# Nanobody variants against a Nitrobacteraceae toxin

The target is a toxin from Nitrobacteraceae, possibly a single domain of it.

Target sequence: MANRFRKTPQADLDLDSIWEFIASDSVPAAEKQIGRFGEIFEMLMENPLAGRERRELRADLRSFSVGNYIIFYVPLPDGVEIIRIMHGRQDIGSDDMQ

Starting nanobody (VHH), numbered sequentially along the chain: EVQLVESGGGLVQPGGSLRLSCAASGFTGTIRFVGWFRQAPGQEREFVALIWIEYGDTDYSDSAKGRFTISRDNAKNTVYLQMNSLKPEDTGVYFCAAIALEYVGGRYEARFYWGQGTQVTVSS

Backbone model:
């Protein structure tokens, strides 16, 4: 019935950092971007397998791109766990996905 | 009753084009985005494209970028997927999906909806 999502502590910090970065130029743009992440999280809870497999980074990891950002998550039996949210131009490696 | 109805699927030769339509009806809340997903036989359903309704900006999967265009017709509450330069790898069932913000139990909640799908077959 109701699916759930969880965020790692680092994913919460990622969201805070992204908000602060965007808000330095535009609070409305920051709010828009954060709201969009939330709506994509809702979609991923309903469709845990929608994102691209990222087995090169971690065996159960998937990713979904939103604008210039990439959401990294793992499917769970009752939803998803958000692992990281990173800018697409960052150097992304396995150590980022614990 | 909320409904998403896809149309426009069919058989097409490699290199050809198809335009899929998704008609939305019965929503009482605000639709936030509409997207397309596809599922090939024996494969998992994968994301193709989405359009954010408020400003009309879009996001695409790597496989769709450059060949597919998602758009909407404000007058008809319809979202389109224009698929060009089709390849056999594009074969599958294409599903329309939407997320809407609905008022439930004293608060706004996001709700996700699927269509029933339309078959696209790219074969010589």
């Amino acid at each position: 019935m109701a699916n759930r999502f969880r965020k790692t502590p680092q994913a919460d910090l990622d969201l805070d950092s992204i908000w602060e970065f965007i808000a330095s130029d535009s609070v409305p743009a920051a709010e828009k971007q954060i709201g969009r992440f939330g709506e994509i999280f809702e979609m991923l809870m309903e469709n845990p397998l929608a994102g691209r497999e990222r087995r090169e980074l971690r065996a159960d990891l998937r990713s979904f791109s939103v604008g210039n950002y990439i959401i990294f998550y793992v499917p769970l039996p009752d939803g998803v766990e958000i692992i990281r949210i990173m800018h697409g131009r960052q150097d992304i490696g396995s150590d980022d996905m614990q | 009753e909320v409904q998403l109805v896809e149309s426009g699927g069919g058989l097409v030769q490699p290199g050809g084009s198809l335009r899929l339509s998704c008609a939305a009806s019965g929503f009482t809340g605000t639709i936030r985005f509409v997207g397309w997903f596809r599922q090939a036989p024996g494969q998992e359903r994968e994301f193709v494209a989405l359009i954010w309704i408020e400003y009309g900006d879009t996001d695409y999967s790597d496989s769709a970028k450059g060949r597919f265009t998602i758009s909407r017709d404000n007058a008809k509450n319809t979202v389109y997927l224009q698929m060009n330069s089709l390849k056999p790898e594009d074969t599958g069932v294409y599903f329309c999906a939407a997320i809407a913000l609905e008022y439930v139990g004293g608060r706004y909640e996001a709700r996700f909806y699927w269509g029933q799908g339309t078959q696209v077959t790219v074969s010589s």

All structures and effects on binding are a prediction model's presumably reasonable guesses, not measurements.

1. R32M, in the binder's CDR1, is expected to reduce affinity greatly relative to the starting design. R32 lies against the target's E39 and forms a salt bridge with it, whereas the methionine variant cannot be placed on the target with any confidence. Methionine keeps a long, flexible side chain but has no charge, which suggests that nonpolar contact alone is a poor match for this carboxylate. The starting sequence remains the working design.

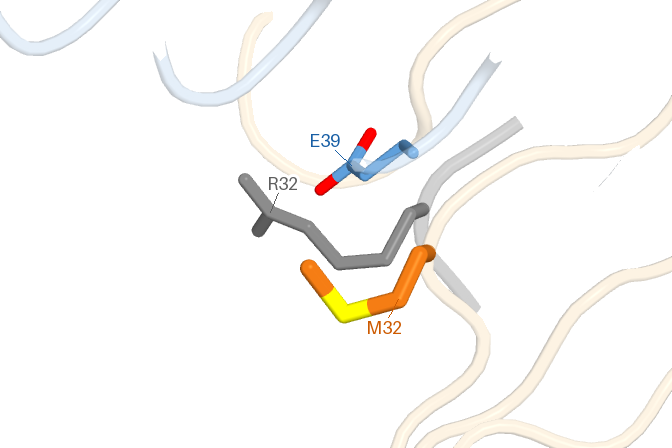
R32M beside target E39, with the old side chain in gray, the new one in orange and the target in blue. Throughout, dashed lines are the polar contacts of just the one model drawn; the text counts only contacts that most of the models share.

2. L50Y, in CDR2, is disfavored by the calculation. Leucine rests on the target's F64, while tyrosine instead meets target V66 and hydrogen bonds to the backbone of G67. Nearby, binder F33 loses contact with target E39 and M43, and binder F37 also comes away from M43. The larger ring probably disturbs the surrounding packing by more than its hydrogen bond can repay, and L50 stays.

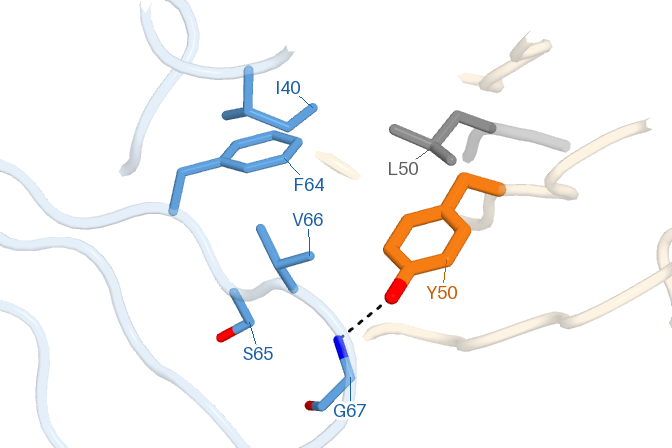
L50Y with target residues I40, F64, S65, V66 and G67.

3. L50M is predicted to weaken binding. Methionine preserves the contact with target F64 and also reaches I40, and binder D57 now leans against target R36. These contacts do not explain the result, although one possibility is that a flexible, unbranched side chain costs more to hold in place than leucine does. The mutation is dropped.

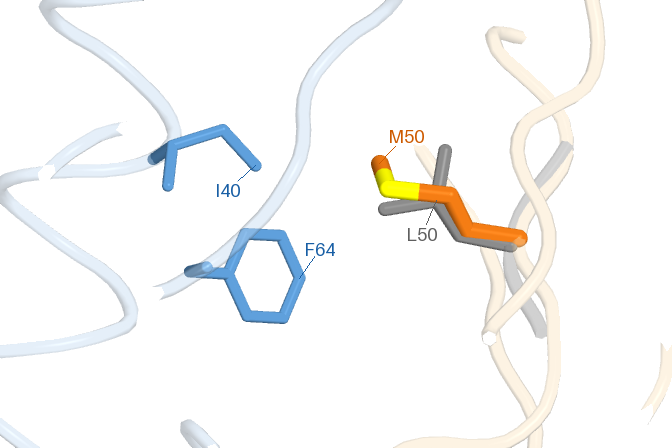
L50M with target residues I40 and F64.

4. For W52Y, in CDR2, the predicted effect is strongly negative. Tryptophan spans R36, E39 and I40 on a target helix, and with tyrosine there is no reliable model of the complex. Aromatic character alone is apparently insufficient: the broader indole may be needed to cover I40 together with the aliphatic parts of its charged neighbors. The working design keeps W52.

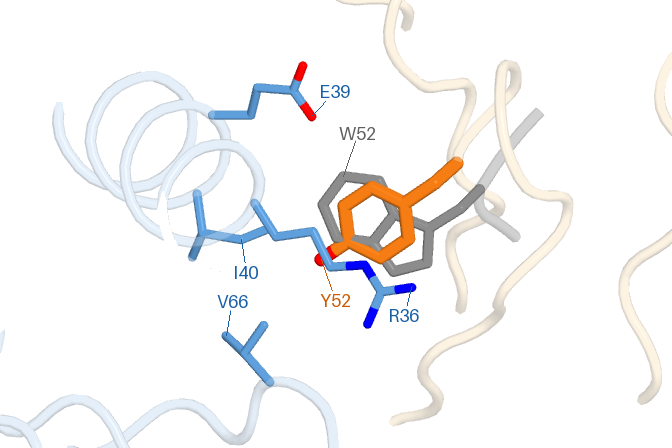
W52Y with target residues R36, E39, I40 and V66.

5. I99N, in CDR3, is expected to reduce affinity. Isoleucine sits against target E39 and E42, which asparagine only grazes. In the same loop, A110 loses target E42 and F112 loses target E46, although binder R32 gains a salt bridge to E42 and binder D57 settles against target R36. A polar amide probably supports the packing of CDR3 less well than a hydrocarbon side chain. The variant is set aside.

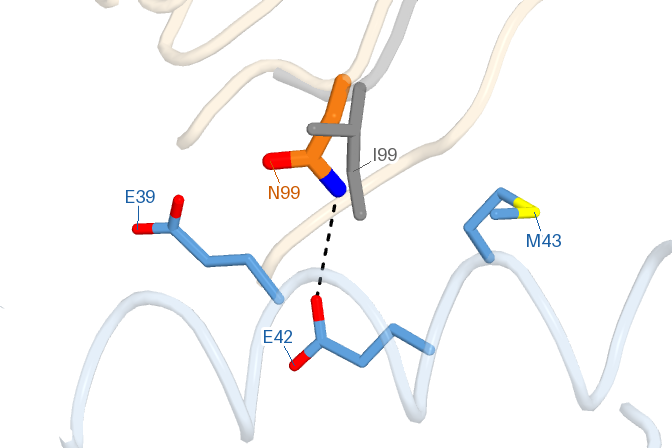
I99N with target residues E39, E42 and M43.

6. D57W, in CDR2, is heavily disfavored by the calculation. The aspartate forms a salt bridge with target R36, while the tryptophan variant has no dependable binding geometry. This stretch of the target also carries K32, so an acidic partner suits it. The lost charge, the added bulk or both could be responsible, and D57 is retained.

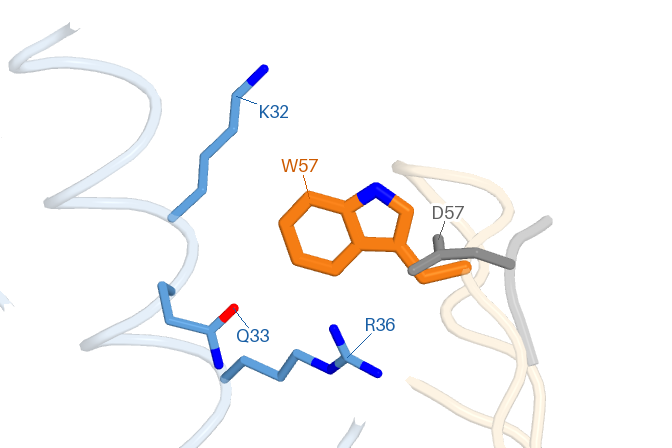
D57W with target residues K32, Q33 and R36.

7. F112D, in CDR3, is predicted to weaken binding sharply. Phenylalanine covers target M43 and E46; with aspartate, the placement of the whole nanobody becomes uncertain. A likely reason is that the mutation takes a nonpolar partner away from M43 while bringing a negative charge toward E46. It is not carried forward.

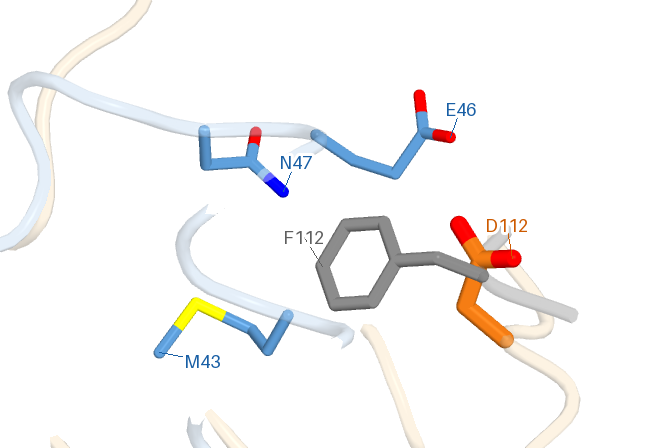
F112D with target residues M43, E46 and N47.

8. The predicted effect of R32N is negative. Asparagine still touches target E39, but a neutral hydrogen bond replaces the salt bridge. The penalty is smaller than with methionine, consistent with a polar group recovering part of what a positive charge provides here. The working design keeps its arginine.

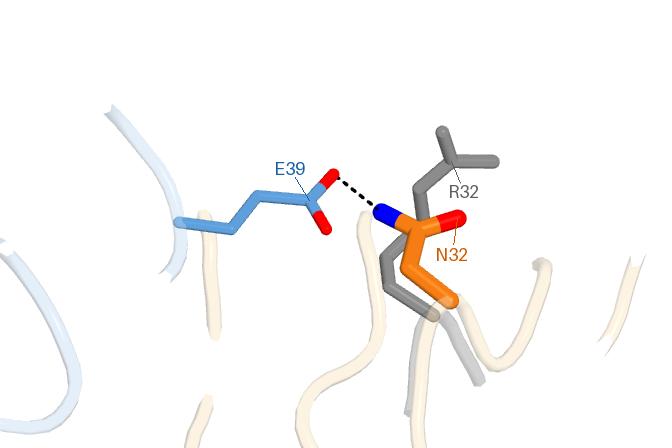
R32N beside target E39.

9. I99L is expected to enhance affinity and enters the working design. Leucine maintains the contact with target E39 but gives up E42, and binder F112 loses its contact with target E46, so the contacts do not account for the gain. Unlike asparagine, leucine keeps the position hydrophobic, and moving the branch point one carbon farther from the backbone may let it fit more comfortably than isoleucine.

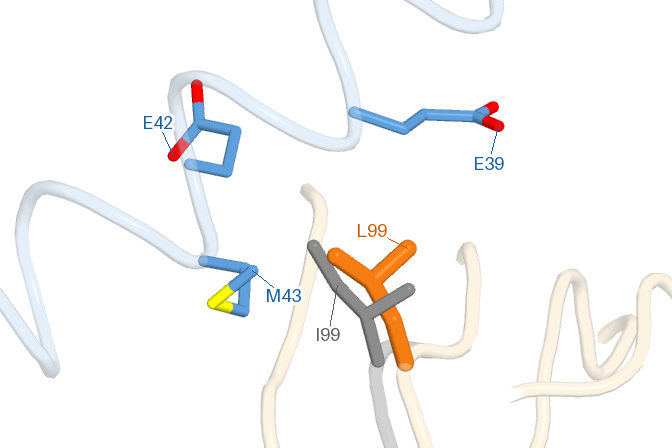
I99L with target residues E39, E42 and M43.

10. L50I is disfavored relative to the working design, which now carries L99. Isoleucine loses target F64 and only brushes I40. Binder W52 exchanges its packing against target E39 for a hydrogen bond and picks up V66, while binder D57 gains a salt bridge to target K32. Taken with the tyrosine and methionine variants, this suggests that position 50 depends on the particular shape of leucine, which stays.

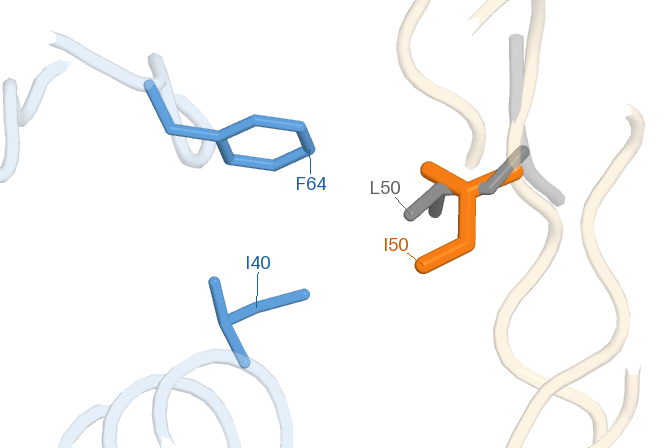
L50I with target residues I40 and F64.

11. A110Y, in CDR3, is predicted to strengthen binding. Alanine reaches only target E42, whereas tyrosine lies along both E39 and E42 and hydrogen bonds to E39. Elsewhere, binder D57 gains a salt bridge with target K32 and closer contact with R36. Tyrosine plausibly suits this acidic patch because its ring can cover the glutamates' methylene groups while its hydroxyl can donate to a carboxylate. A110Y joins I99L in the working design.

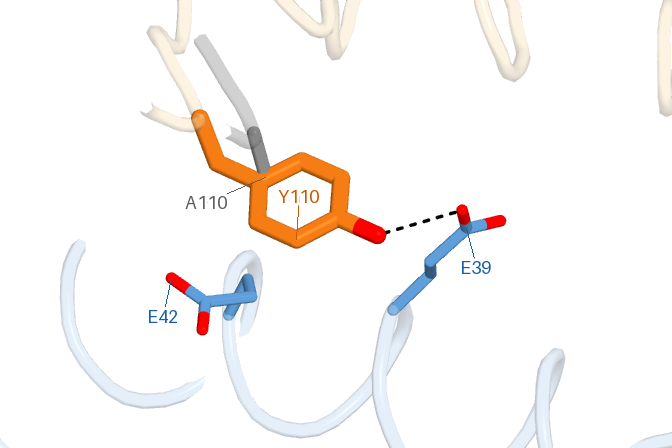
A110Y with target residues E39 and E42.

12. F112L is favored by the calculation and is also carried forward. In the current working design phenylalanine contacts target M43 and E46, and leucine does the same, while the salt bridge between binder D57 and target K32 disappears. Nothing in these contacts clearly explains the improvement. Given the aspartate result, the position seems to need a nonpolar side chain, and the smaller leucine may fit more easily than a ring.

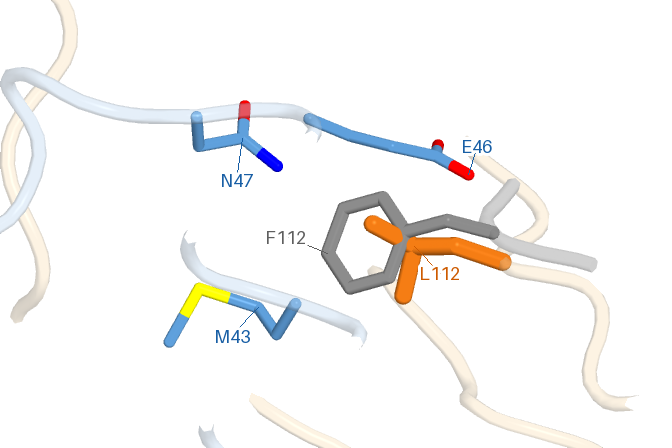
F112L with target residues M43, E46 and N47.

13. F33S, in CDR1, is expected to reduce affinity. Phenylalanine nestles against target I40 and M43, but serine makes no lasting contact with the target. Binder L50 also loses target F64, although binder D57 regains its salt bridge to target K32. The small polar side chain probably leaves a gap in the hydrophobic center of the interface, and F33 is kept.

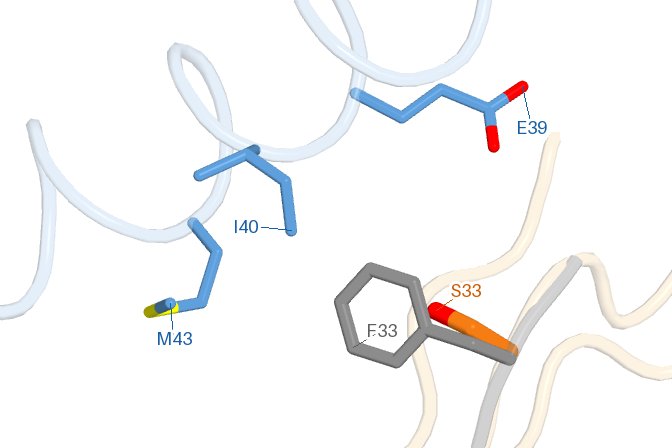
F33S with target residues E39, I40 and M43.

14. W52L has a large negative predicted effect. Leucine holds on to target R36 but no longer reaches E39 or I40. The changes extend further: binder F33 shifts from target I40 to E39, and in the framework F37 loses its contact with target A50 while F47 loses its backbone hydrogen bond to the same residue. The indole therefore appears to help seat the whole nanobody, and the variant is discarded.

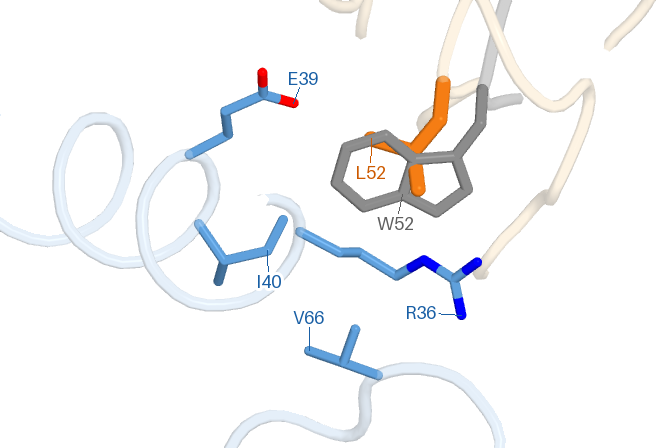
W52L with target residues R36, E39, I40 and V66.

15. R32K leaves predicted affinity essentially unchanged. Lysine reproduces both the packing and the salt bridge that arginine makes with target E39. Set beside the methionine and asparagine variants, this points to positive charge as the important property, with no special need for a guanidinium group. With no clear gain, the working design keeps R32.

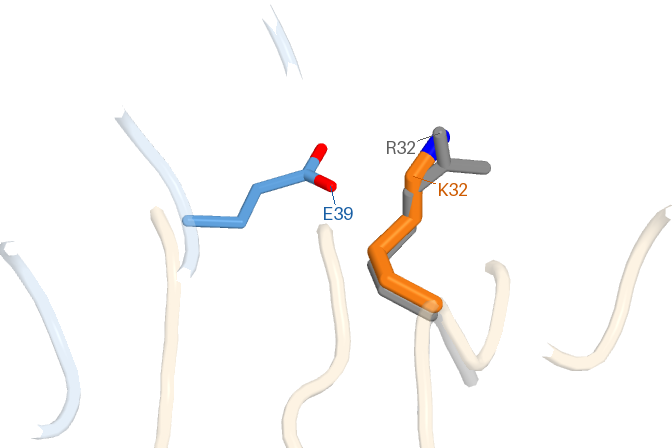
R32K beside target E39.

16. W52R is predicted to weaken binding greatly. Where tryptophan lies across target R36, E39 and I40, arginine gives no trustworthy arrangement from which to read new contacts. It could in principle pair with E39, but it would also bring a positive charge near R36 and, like tyrosine and leucine, it lacks the broad indole surface that seems to matter here. W52 stays.

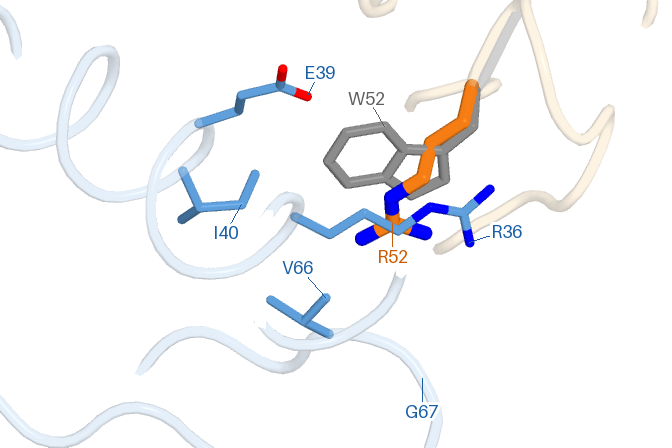
W52R, superimposed on the working design's pose, with target residues R36, E39, I40, V66 and G67.

The best design overall is I99L+A110Y+F112L, with all its mutations in CDR3. It is strongly favored over the starting design by the calculation, and its interface is predicted with confidence.

Final sequence: EVQLVESGGGLVQPGGSLRLSCAASGFTGTIRFVGWFRQAPGQEREFVALIWIEYGDTDYSDSAKGRFTISRDNAKNTVYLQMNSLKPEDTGVYFCAALALEYVGGRYEYRLYWGQGTQVTVSS

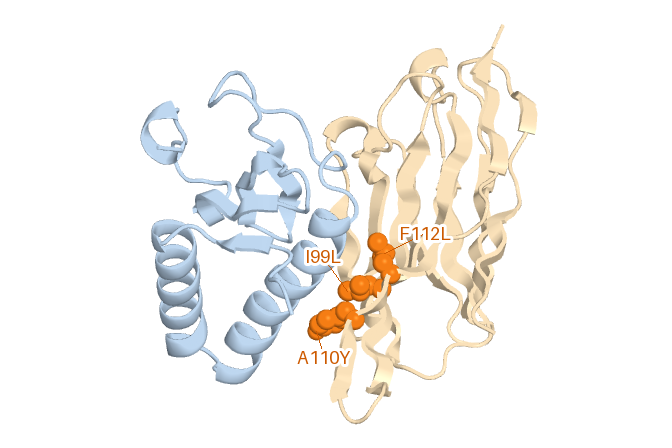
The final complex, with the target in pale blue, the binder in pale orange and the side chains of I99L+A110Y+F112L as orange spheres.

The predictions favor a binder that covers the target's hydrophobic patch of I40, M43 and F64 with well-fitted nonpolar side chains. On the binder, that means tryptophan at 52, phenylalanine at 33 and leucine at 50, with leucine also preferred at 99 and 112 in CDR3. Framework residues F37 and F47 extend this surface to target A50 in the model, although no variant tests them.

Around that patch, the predictions favor complementary charges and hydrogen bonds. Target E39 is best served by arginine or lysine at binder position 32, together with a tyrosine at 110 that also covers target E42. Target R36 pairs with aspartate at binder position 57, where the only alternative tried is tryptophan.

The changes to avoid, by the same predictions, are replacing binder W52, removing the charge at 32, putting a bulky neutral residue at 57, and placing small polar or acidic side chains at 33, 99 or 112. Even conservative swaps need individual attention: leucine is preferred to isoleucine at both 50 and 99, and methionine at 50 touches more of the target yet is expected to bind less well.